# Nanobody design against phosphoenolpyruvate synthase

The target is bacterial phosphoenolpyruvate synthase, possibly a single domain of it: MTEERYVIWFDEPECDQVAVAGGKGASLSSMVRQGLPVPNGFVVPAGVLEACVDAEALKAYARAQDYAAAMKLVEDTAVVPQEVMTAYEELGGKVAVRSSASAEDSEAASYAGQQETYLNVVGAEDVRRRVIDCWTSFFSERALFYRGQKGSLDDLRMAVVVQQMVDCVFRRIRPPIPTTSGHLFRGIRPPVTRCREAAYFGYQS

The starting binder is a nanobody, numbered sequentially along its chain: QVQLVESGGGLVQVGGSLRLSCVVSGSTFSDDIVGWYRQAPGKRREMVADIGSSGNTVYAGSVKGRFTISRDNAKKTSYLQMNNVKPEDTGVYYCRLISGGLYWGQGTQVTVSS

Structure prediction before any mutation:
Amino acid sequence: MTEERYVIWFDEPECDQVAVAGGKGASLSSMVRQGLPVPNGFVVPAGVLEACVDAEALKAYARAQDYAAAMKLVEDTAVVPQEVMTAYEELGGKVAVRSSASAEDSEAASYAGQQETYLNVVGAEDVRRRVIDCWTSFFSERALFYRGQKGSLDDLRMAVVVQQMVDCVFRRIRPPIPTTSGHLFRGIRPPVTRCREAAYFGYQS
Amino acid sequence: QVQLVESGGGLVQVGGSLRLSCVVSGSTFSDDIVGWYRQAPGKRREMVADIGSSGNTVYAGSVKGRFTISRDNAKKTSYLQMNNVKPEDTGVYYCRLISGGLYWGQGTQVTVSS
Repeated sequence: MTEERYVIWFDEPECDQVAVAGGKGASLSSMVRQGLPVPNGFVVPAGVLEACVDAEALKAYARAQDYAAAMKLVEDTAVVPQEVMTAYEELGGKVAVRSSASAEDSEAASYAGQQETYLNVVGAEDVRRRVIDCWTSFFSERALFYRGQKGSLDDLRMAVVVQQMVDCVFRRIRPPIPTTSGHLFRGIRPPVTRCREAAYFGYQS
Repeated sequence: QVQLVESGGGLVQVGGSLRLSCVVSGSTFSDDIVGWYRQAPGKRREMVADIGSSGNTVYAGSVKGRFTISRDNAKKTSYLQMNNVKPEDTGVYYCRLISGGLYWGQGTQVTVSS
């Protein structure tokens, strides 16, 4: 009945499943549920693209290695659910929009566009565009070549992570330590990530 | 506005041939993907054929080898050549255009009689 989800937040139980959130999304959700200081965000689940485009045509183009037709179909006709923009409005500010496929941890997958990251995204319309860009990249020439080698051309599952980008204010990744020339981090503040720490939390590609 | 007008439908005998045309206005056409879909009575609309801007074609398995899609960019027209038609080819044939959006024609009836 109403089991279709277009948005799942990092702290929700379903978000730690790779089948739902992809590799990046599941990893971020696991960190959040462990209490690590991860900037807040949400996932557009991997199954959403199939509901938002002519899936039969898209699969046919992918099987034929017709990346130009597949990309154009997604780019021109895919509809991002309003719930995504509503979730962005709740999250607010500057975000990273990141593709999150199920097989993420190789340089080949990154080269093939399965690990796209768009930084400094502001505003619901720009989030909508970048979600479409993440979906579109799943059907590029390089992506379809890679997926053909893995036997996954019929798979339309590409999750998209939307995550707050934090300002570089102070570090919270390690315990306070005495310093000869610095200050200990003190007080009760939301955890923040330094810009150099973005790769640690995985919103750099 | 983008408009698609199909023509060429009608009655055709089993094993015969028919050519459908789809004239597109309101787009440049040459960068667009154009295709043909059909809907038989009581069935869902299904892809028949598509042709991309580069000329690459995709066909449904049920029509491969019998139907040929083509395009004439100068006339902004797509053609579907239907050869060796079968009773199961009966239905309404719709032109579809992907051009910054998704657009459909009103359809043309094809009826295959024995």

None of these binders has been made or tested, so every structure and binding effect is a prediction.

## The CDR loops along the target's helices

Problem: Ser99, in the binder's CDR3, only grazes target Asp76. What does S99F do?

Solution: It is expected to reduce affinity sharply. No reliable pose emerges, perhaps because an aromatic ring is too bulky here.

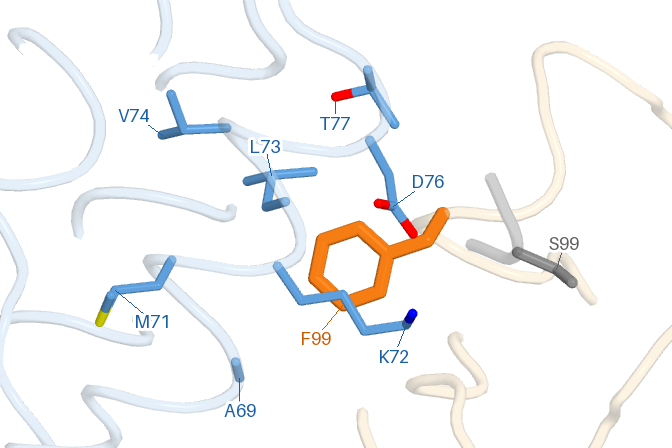
S99F overlaid on the earlier pose near target Lys72 and Asp76, with the old side chain gray, the new one orange and target residues blue. Only one of the repeated predictions is pictured each time, with dashes for its possible hydrogen bonds; only those that persist from model to model count as bonds in the text.

Problem: Ile33 in CDR1 packs against target Ala69 and Lys72, and Val58 in CDR2 against target Ala60 and Tyr61. How do I33R and V58P fare together?

Solution: Computed binding goes down steeply, leaving the pose uncertain. Arginine may repel target Lys72, and proline may distort the binder's strand.

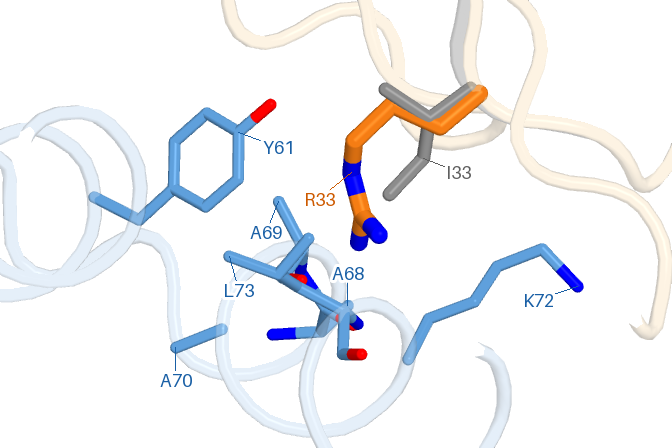
I33R overlaid on the earlier pose near target Ala69 and Lys72.

Problem: Ile98 in CDR3 rests on target Lys72, Leu73, Asp76 and Thr77. What follows from I98P?

Solution: A large drop in affinity is expected, with no dependable pose. Proline probably cannot cover the same nonpolar surface, and it constrains the loop.

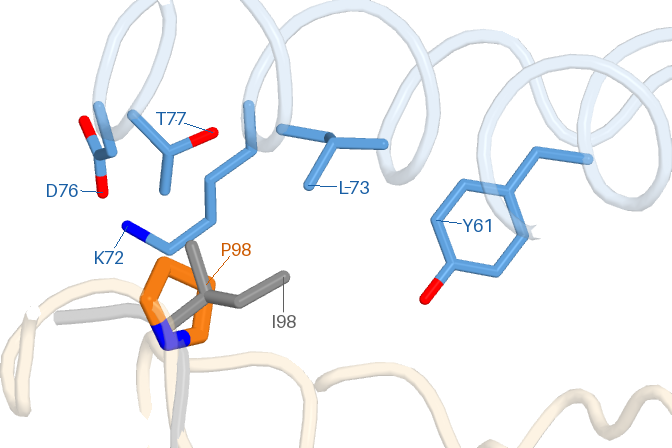
I98P overlaid on the earlier pose near target Lys72, Leu73, Asp76 and Thr77.

Problem: In CDR3, Gly100 hydrogen-bonds through its backbone to target Asp76, while Gly101 brushes target Asp76 and Thr77. What about G100M with G101A?

Solution: Computed binding goes down, and the binder's placement becomes unclear. The hydrogen bond may depend on a backbone shape that suits glycine.

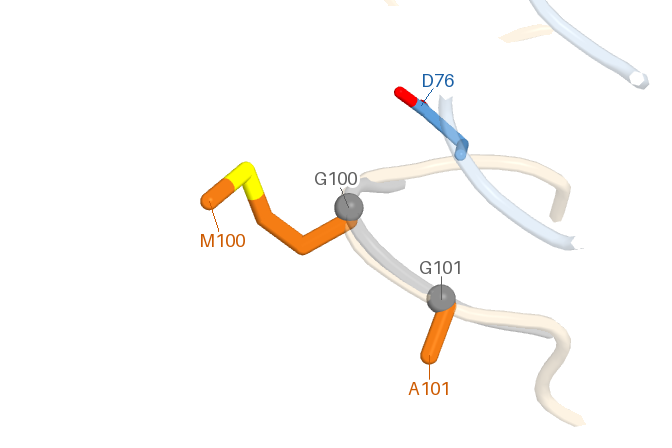
G100M and G101A overlaid on the earlier pose beside target Asp76.

Problem: Val58 lies against target Ala60 and Tyr61. What happens with V58S alone?

Solution: This step is expected to reduce affinity greatly. No convincing pose remains, suggesting that a small polar group cannot replace valine's hydrophobic packing.

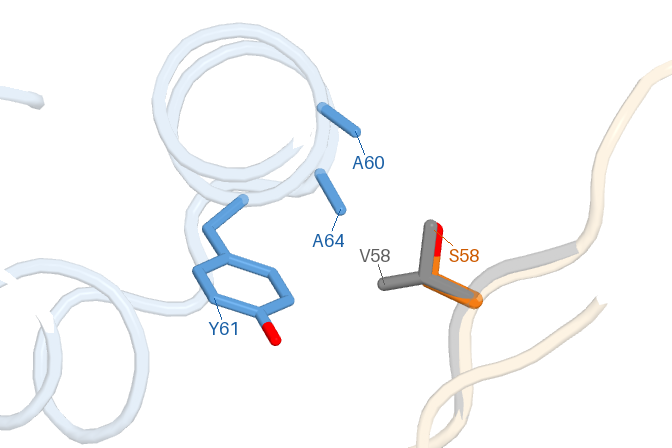
V58S overlaid on the earlier pose near target Ala60, Tyr61 and Ala64.

Problem: Asp31 and Asp32 in CDR1 each lightly touch target Lys72. What is the effect of D31R with D32T?

Solution: Computed binding goes far down, without a trustworthy pose. Removing two negative charges and adding a positive one may be unfavorable beside a lysine.

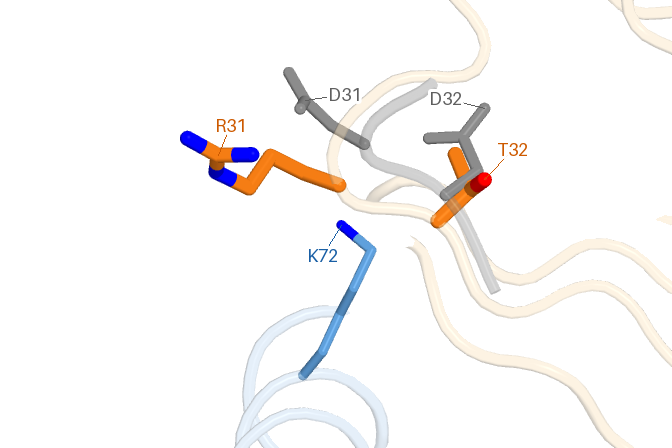
D31R and D32T overlaid on the earlier pose beside target Lys72.

Problem: In CDR2, Asp50 packs against and hydrogen-bonds to target Tyr61, while Asn56 skims target Asp66. How does D50Y with N56D compare?

Solution: Expected affinity is much lower, and the pose is unresolved. The new tyrosine could crowd target Tyr61, or the new aspartate could repel target Asp66.

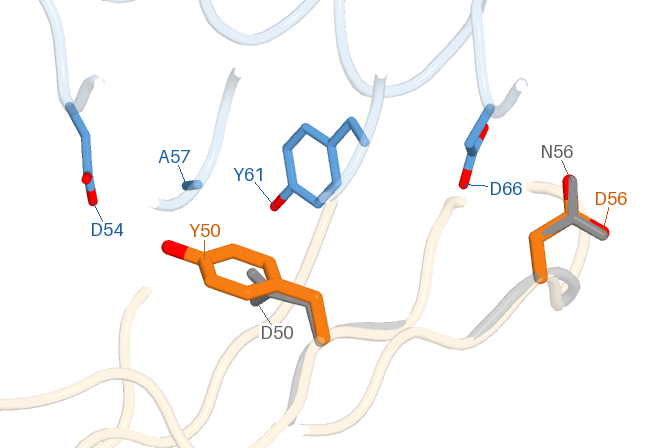
D50Y and N56D overlaid on the earlier pose near target Tyr61 and Asp66.

## CDR3 and the surrounding surface

Problem: Gly101 brushes target Asp76 and Thr77, and Leu102 packs against that threonine. What do G101N and L102T do?

Solution: Computed binding stays about level, so the starting design remains the current lead. In a shifted pose, Asn101 grazes target Asp76, Thr102 grazes target Thr77, and binder Ile98 stops packing against target Lys72. This edge seems fairly tolerant, though the contacts do not explain why the lost packing costs so little.

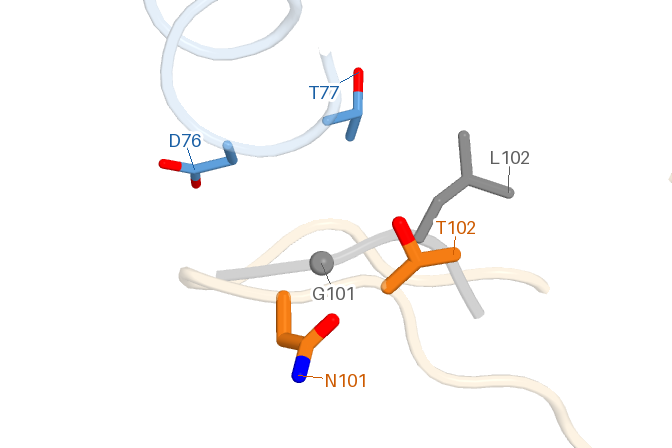
L102T and G101N beside target Asp76 and Thr77.

Problem: Val58 contacts target Ala60 and Tyr61, and Gly100 bonds to target Asp76. What comes of V58F with G100K?

Solution: The pair is expected to reduce affinity, and its pose is doubtful. Phenylalanine may overfill valine's space, or lysine may disturb the loop despite its charge complementing target Asp76.

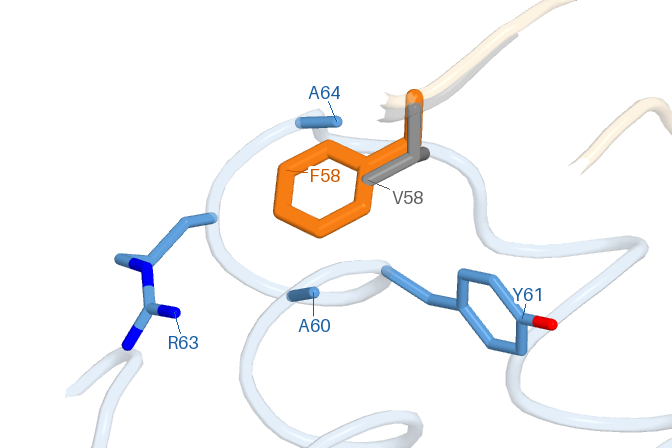
V58F overlaid on the earlier pose near target Ala60, Tyr61 and Ala64.

## CDR1 and its partners across the interface

Problem: Asp32 makes only slight contact with target Lys72. What does D32Y do by itself?

Solution: Computed binding goes down, and no clear pose forms. Aspartate may contribute through charge or loop shape, despite touching so little.

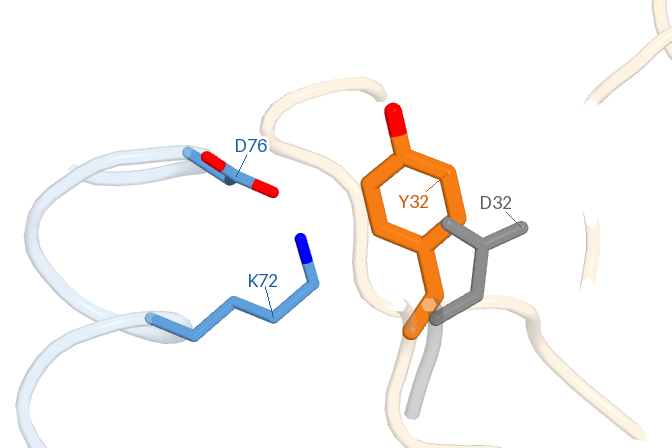
D32Y overlaid on the earlier pose near target Lys72 and Asp76.

Problem: Ile33 sits against target Ala69 and Lys72, and Asp50 bonds to target Tyr61. How do I33L and D50N fare?

Solution: Even these conservative mutations are expected to reduce affinity, leaving the placement uncertain. Isoleucine's branching, aspartate's charge or both may matter.

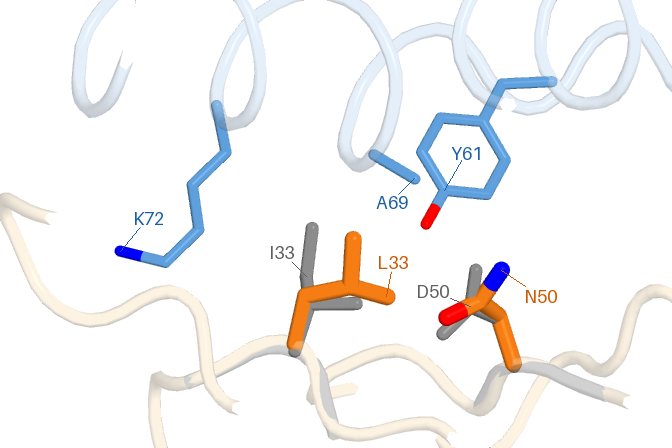
I33L and D50N overlaid on the earlier pose near target Tyr61, Ala69 and Lys72.

Problem: Asp31 grazes target Lys72, and the Gly100 backbone bonds to target Asp76. What follows from D31W with G100L?

Solution: Computed binding goes down sharply, with no credible pose. The lost charge or the lost glycine flexibility could be responsible.

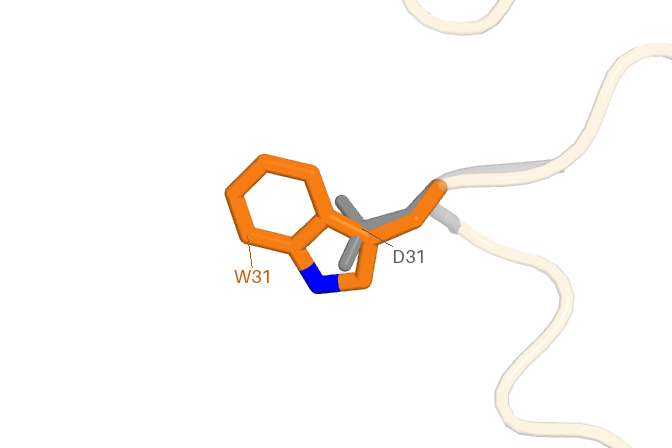
D31W overlaid on the earlier pose, with no target residue close enough to draw.

Problem: Asp31 lies at the fringe by target Lys72, while Asp50 engages target Tyr61. What about D31Q with D50W?

Solution: A large loss of affinity is expected, and the pose is undetermined. Tryptophan probably cannot reproduce aspartate's compact hydrogen bond, although either mutation could contribute.

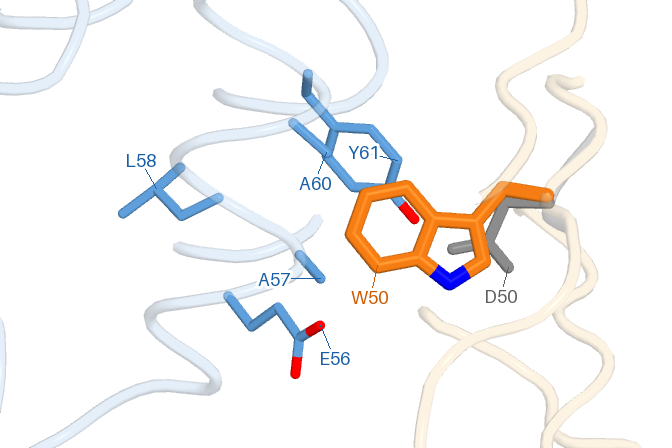
D50W overlaid on the earlier pose near target Ala57, Ala60 and Tyr61.

## CDR2, CDR3 and the surface from target Tyr61 to Thr77

Problem: Ile51 in CDR2 has no persistent target contact, and Leu102 packs against target Thr77. What do I51V and L102M do?

Solution: Together they are expected to enhance affinity, and this variant becomes the current lead. Val51 lightly touches target Tyr61, while Met102 keeps the packing against target Thr77. Flexible methionine may fit better, or smaller valine may let CDR2 settle; their contributions cannot be separated.

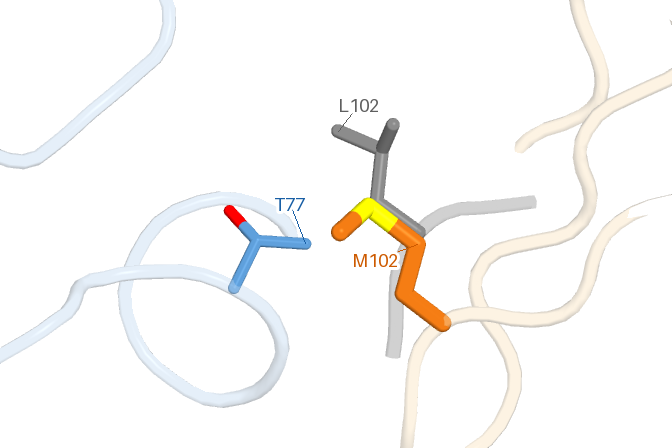
L102M beside target Thr77.

Problem: In the current lead, Asp32 grazes target Lys72, and Ser99 grazes target Lys72 and Asp76. How does D32E with S99Y compare?

Solution: Computed binding goes down heavily, and no reliable pose is found. As with S99F, a ring at 99 may be too large, though the longer glutamate could also interfere.

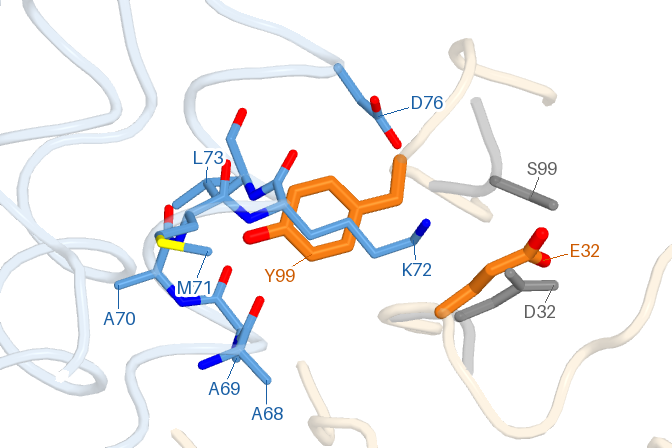
S99Y and D32E overlaid on the earlier pose near target Lys72 and Asp76.

Problem: Asn56 now packs against target Tyr61, Ala64 and Asp66, hydrogen-bonding to that aspartate, while Gly100 still bonds to target Asp76. What happens with N56Y and G100N?

Solution: They are expected to reduce affinity substantially. The pose becomes uncertain, perhaps because both hydrogen bonds are disturbed at once.

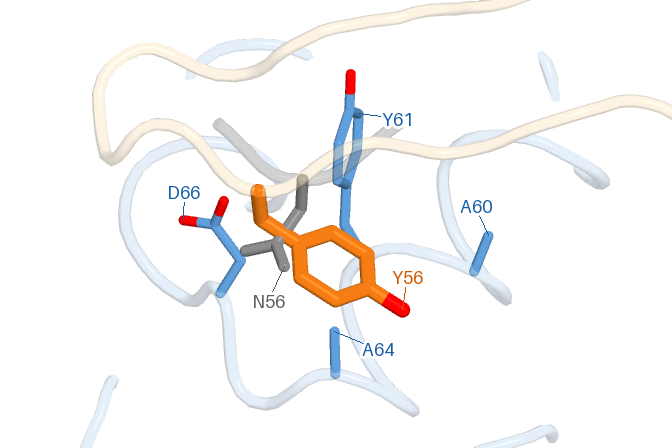
N56Y near target Tyr61, Ala64 and Asp66.

Problem: Ile98 packs against target Lys72, Asp76 and Thr77 in the current lead. What does I98N do?

Solution: Computed binding goes down. The binder adopts a different pose, in which Asn98 has no lasting target contact. Together with I98P, this suggests that isoleucine's nonpolar bulk anchors CDR3.

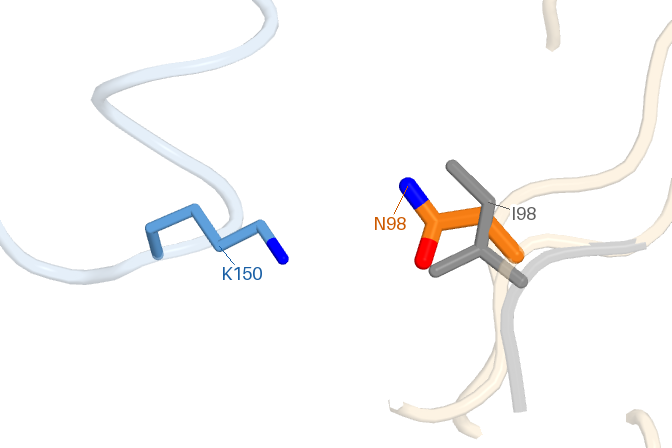
I98N with the old binder laid onto the new pose, alongside target Lys150.

Problem: Gly52 in CDR2 makes a backbone hydrogen bond to target Tyr61. What is the effect of G52L?

Solution: It is expected to enhance affinity greatly, giving a new current lead. Leu52 packs against target Tyr61, Asp66 and Ala69, probably filling space that glycine leaves empty.

Elsewhere, binder Met47 gains packing against target Ala57, binder Asp50 packs against target Tyr61, and binder Ser54 hydrogen-bonds to target Asp66. These gains appear to outweigh the loss of the glycine's hydrogen bond and of some packing, by binder Ile33 on target Leu73 and binder Asn56 on target Tyr61 and Asp66.

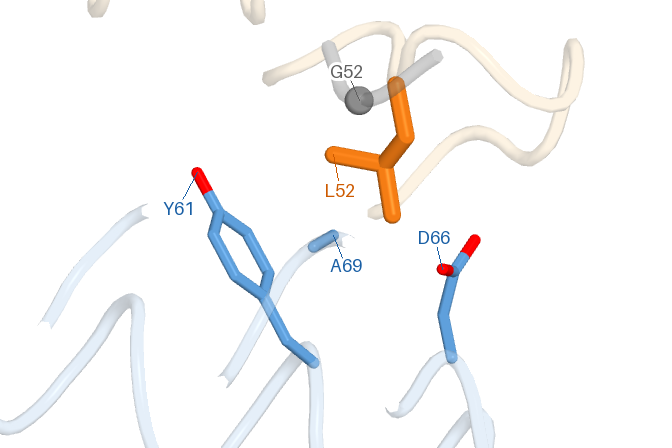
G52L beside target Tyr61, Asp66 and Ala69.

## What the target wants from a binder

The best design carries I51V, G52L and L102M, with a confidently modelled interface and computed binding far above that of the start: QVQLVESGGGLVQVGGSLRLSCVVSGSTFSDDIVGWYRQAPGKRREMVADVLSSGNTVYAGSVKGRFTISRDNAKKTSYLQMNNVKPEDTGVYYCRLISGGMYWGQGTQVTVSS

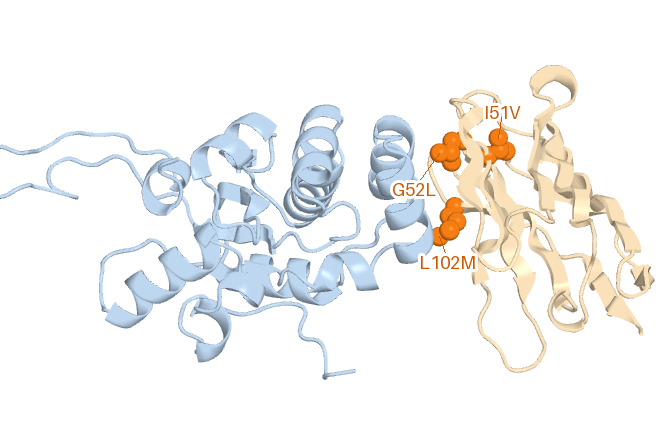
The final complex, with the target pale blue, the binder pale orange and side chains that differ from the start as orange spheres.

The predictions favor hydrophobic packing around target Tyr61 from binder Ile33, Leu52 and Val58, with Leu52 the clearest single gain. Binder Ile98 covers target Lys72, Leu73, Asp76 and Thr77. Met102 adds packing against that threonine, although its benefit appears only together with Val51.

The modelled interface also uses well-placed polar groups. Binder Asp50 and Arg96 hydrogen-bond to target Tyr61, binder Ser54 and Asn56 to target Asp66, and the Gly100 backbone to target Asp76. Target Asp54 takes a salt bridge from binder Arg96 and a hydrogen bond from framework Tyr37, neither of which is varied here.

The predictions argue against proline or asparagine at binder position 98, serine at 58, and aromatic rings at 32 or 99. They also favor keeping binder Asp31, Ile33, Asp50, Asn56 and Gly100, though that evidence comes only from paired mutations. Added bulk is favored at 52, where it appears to find room against the target.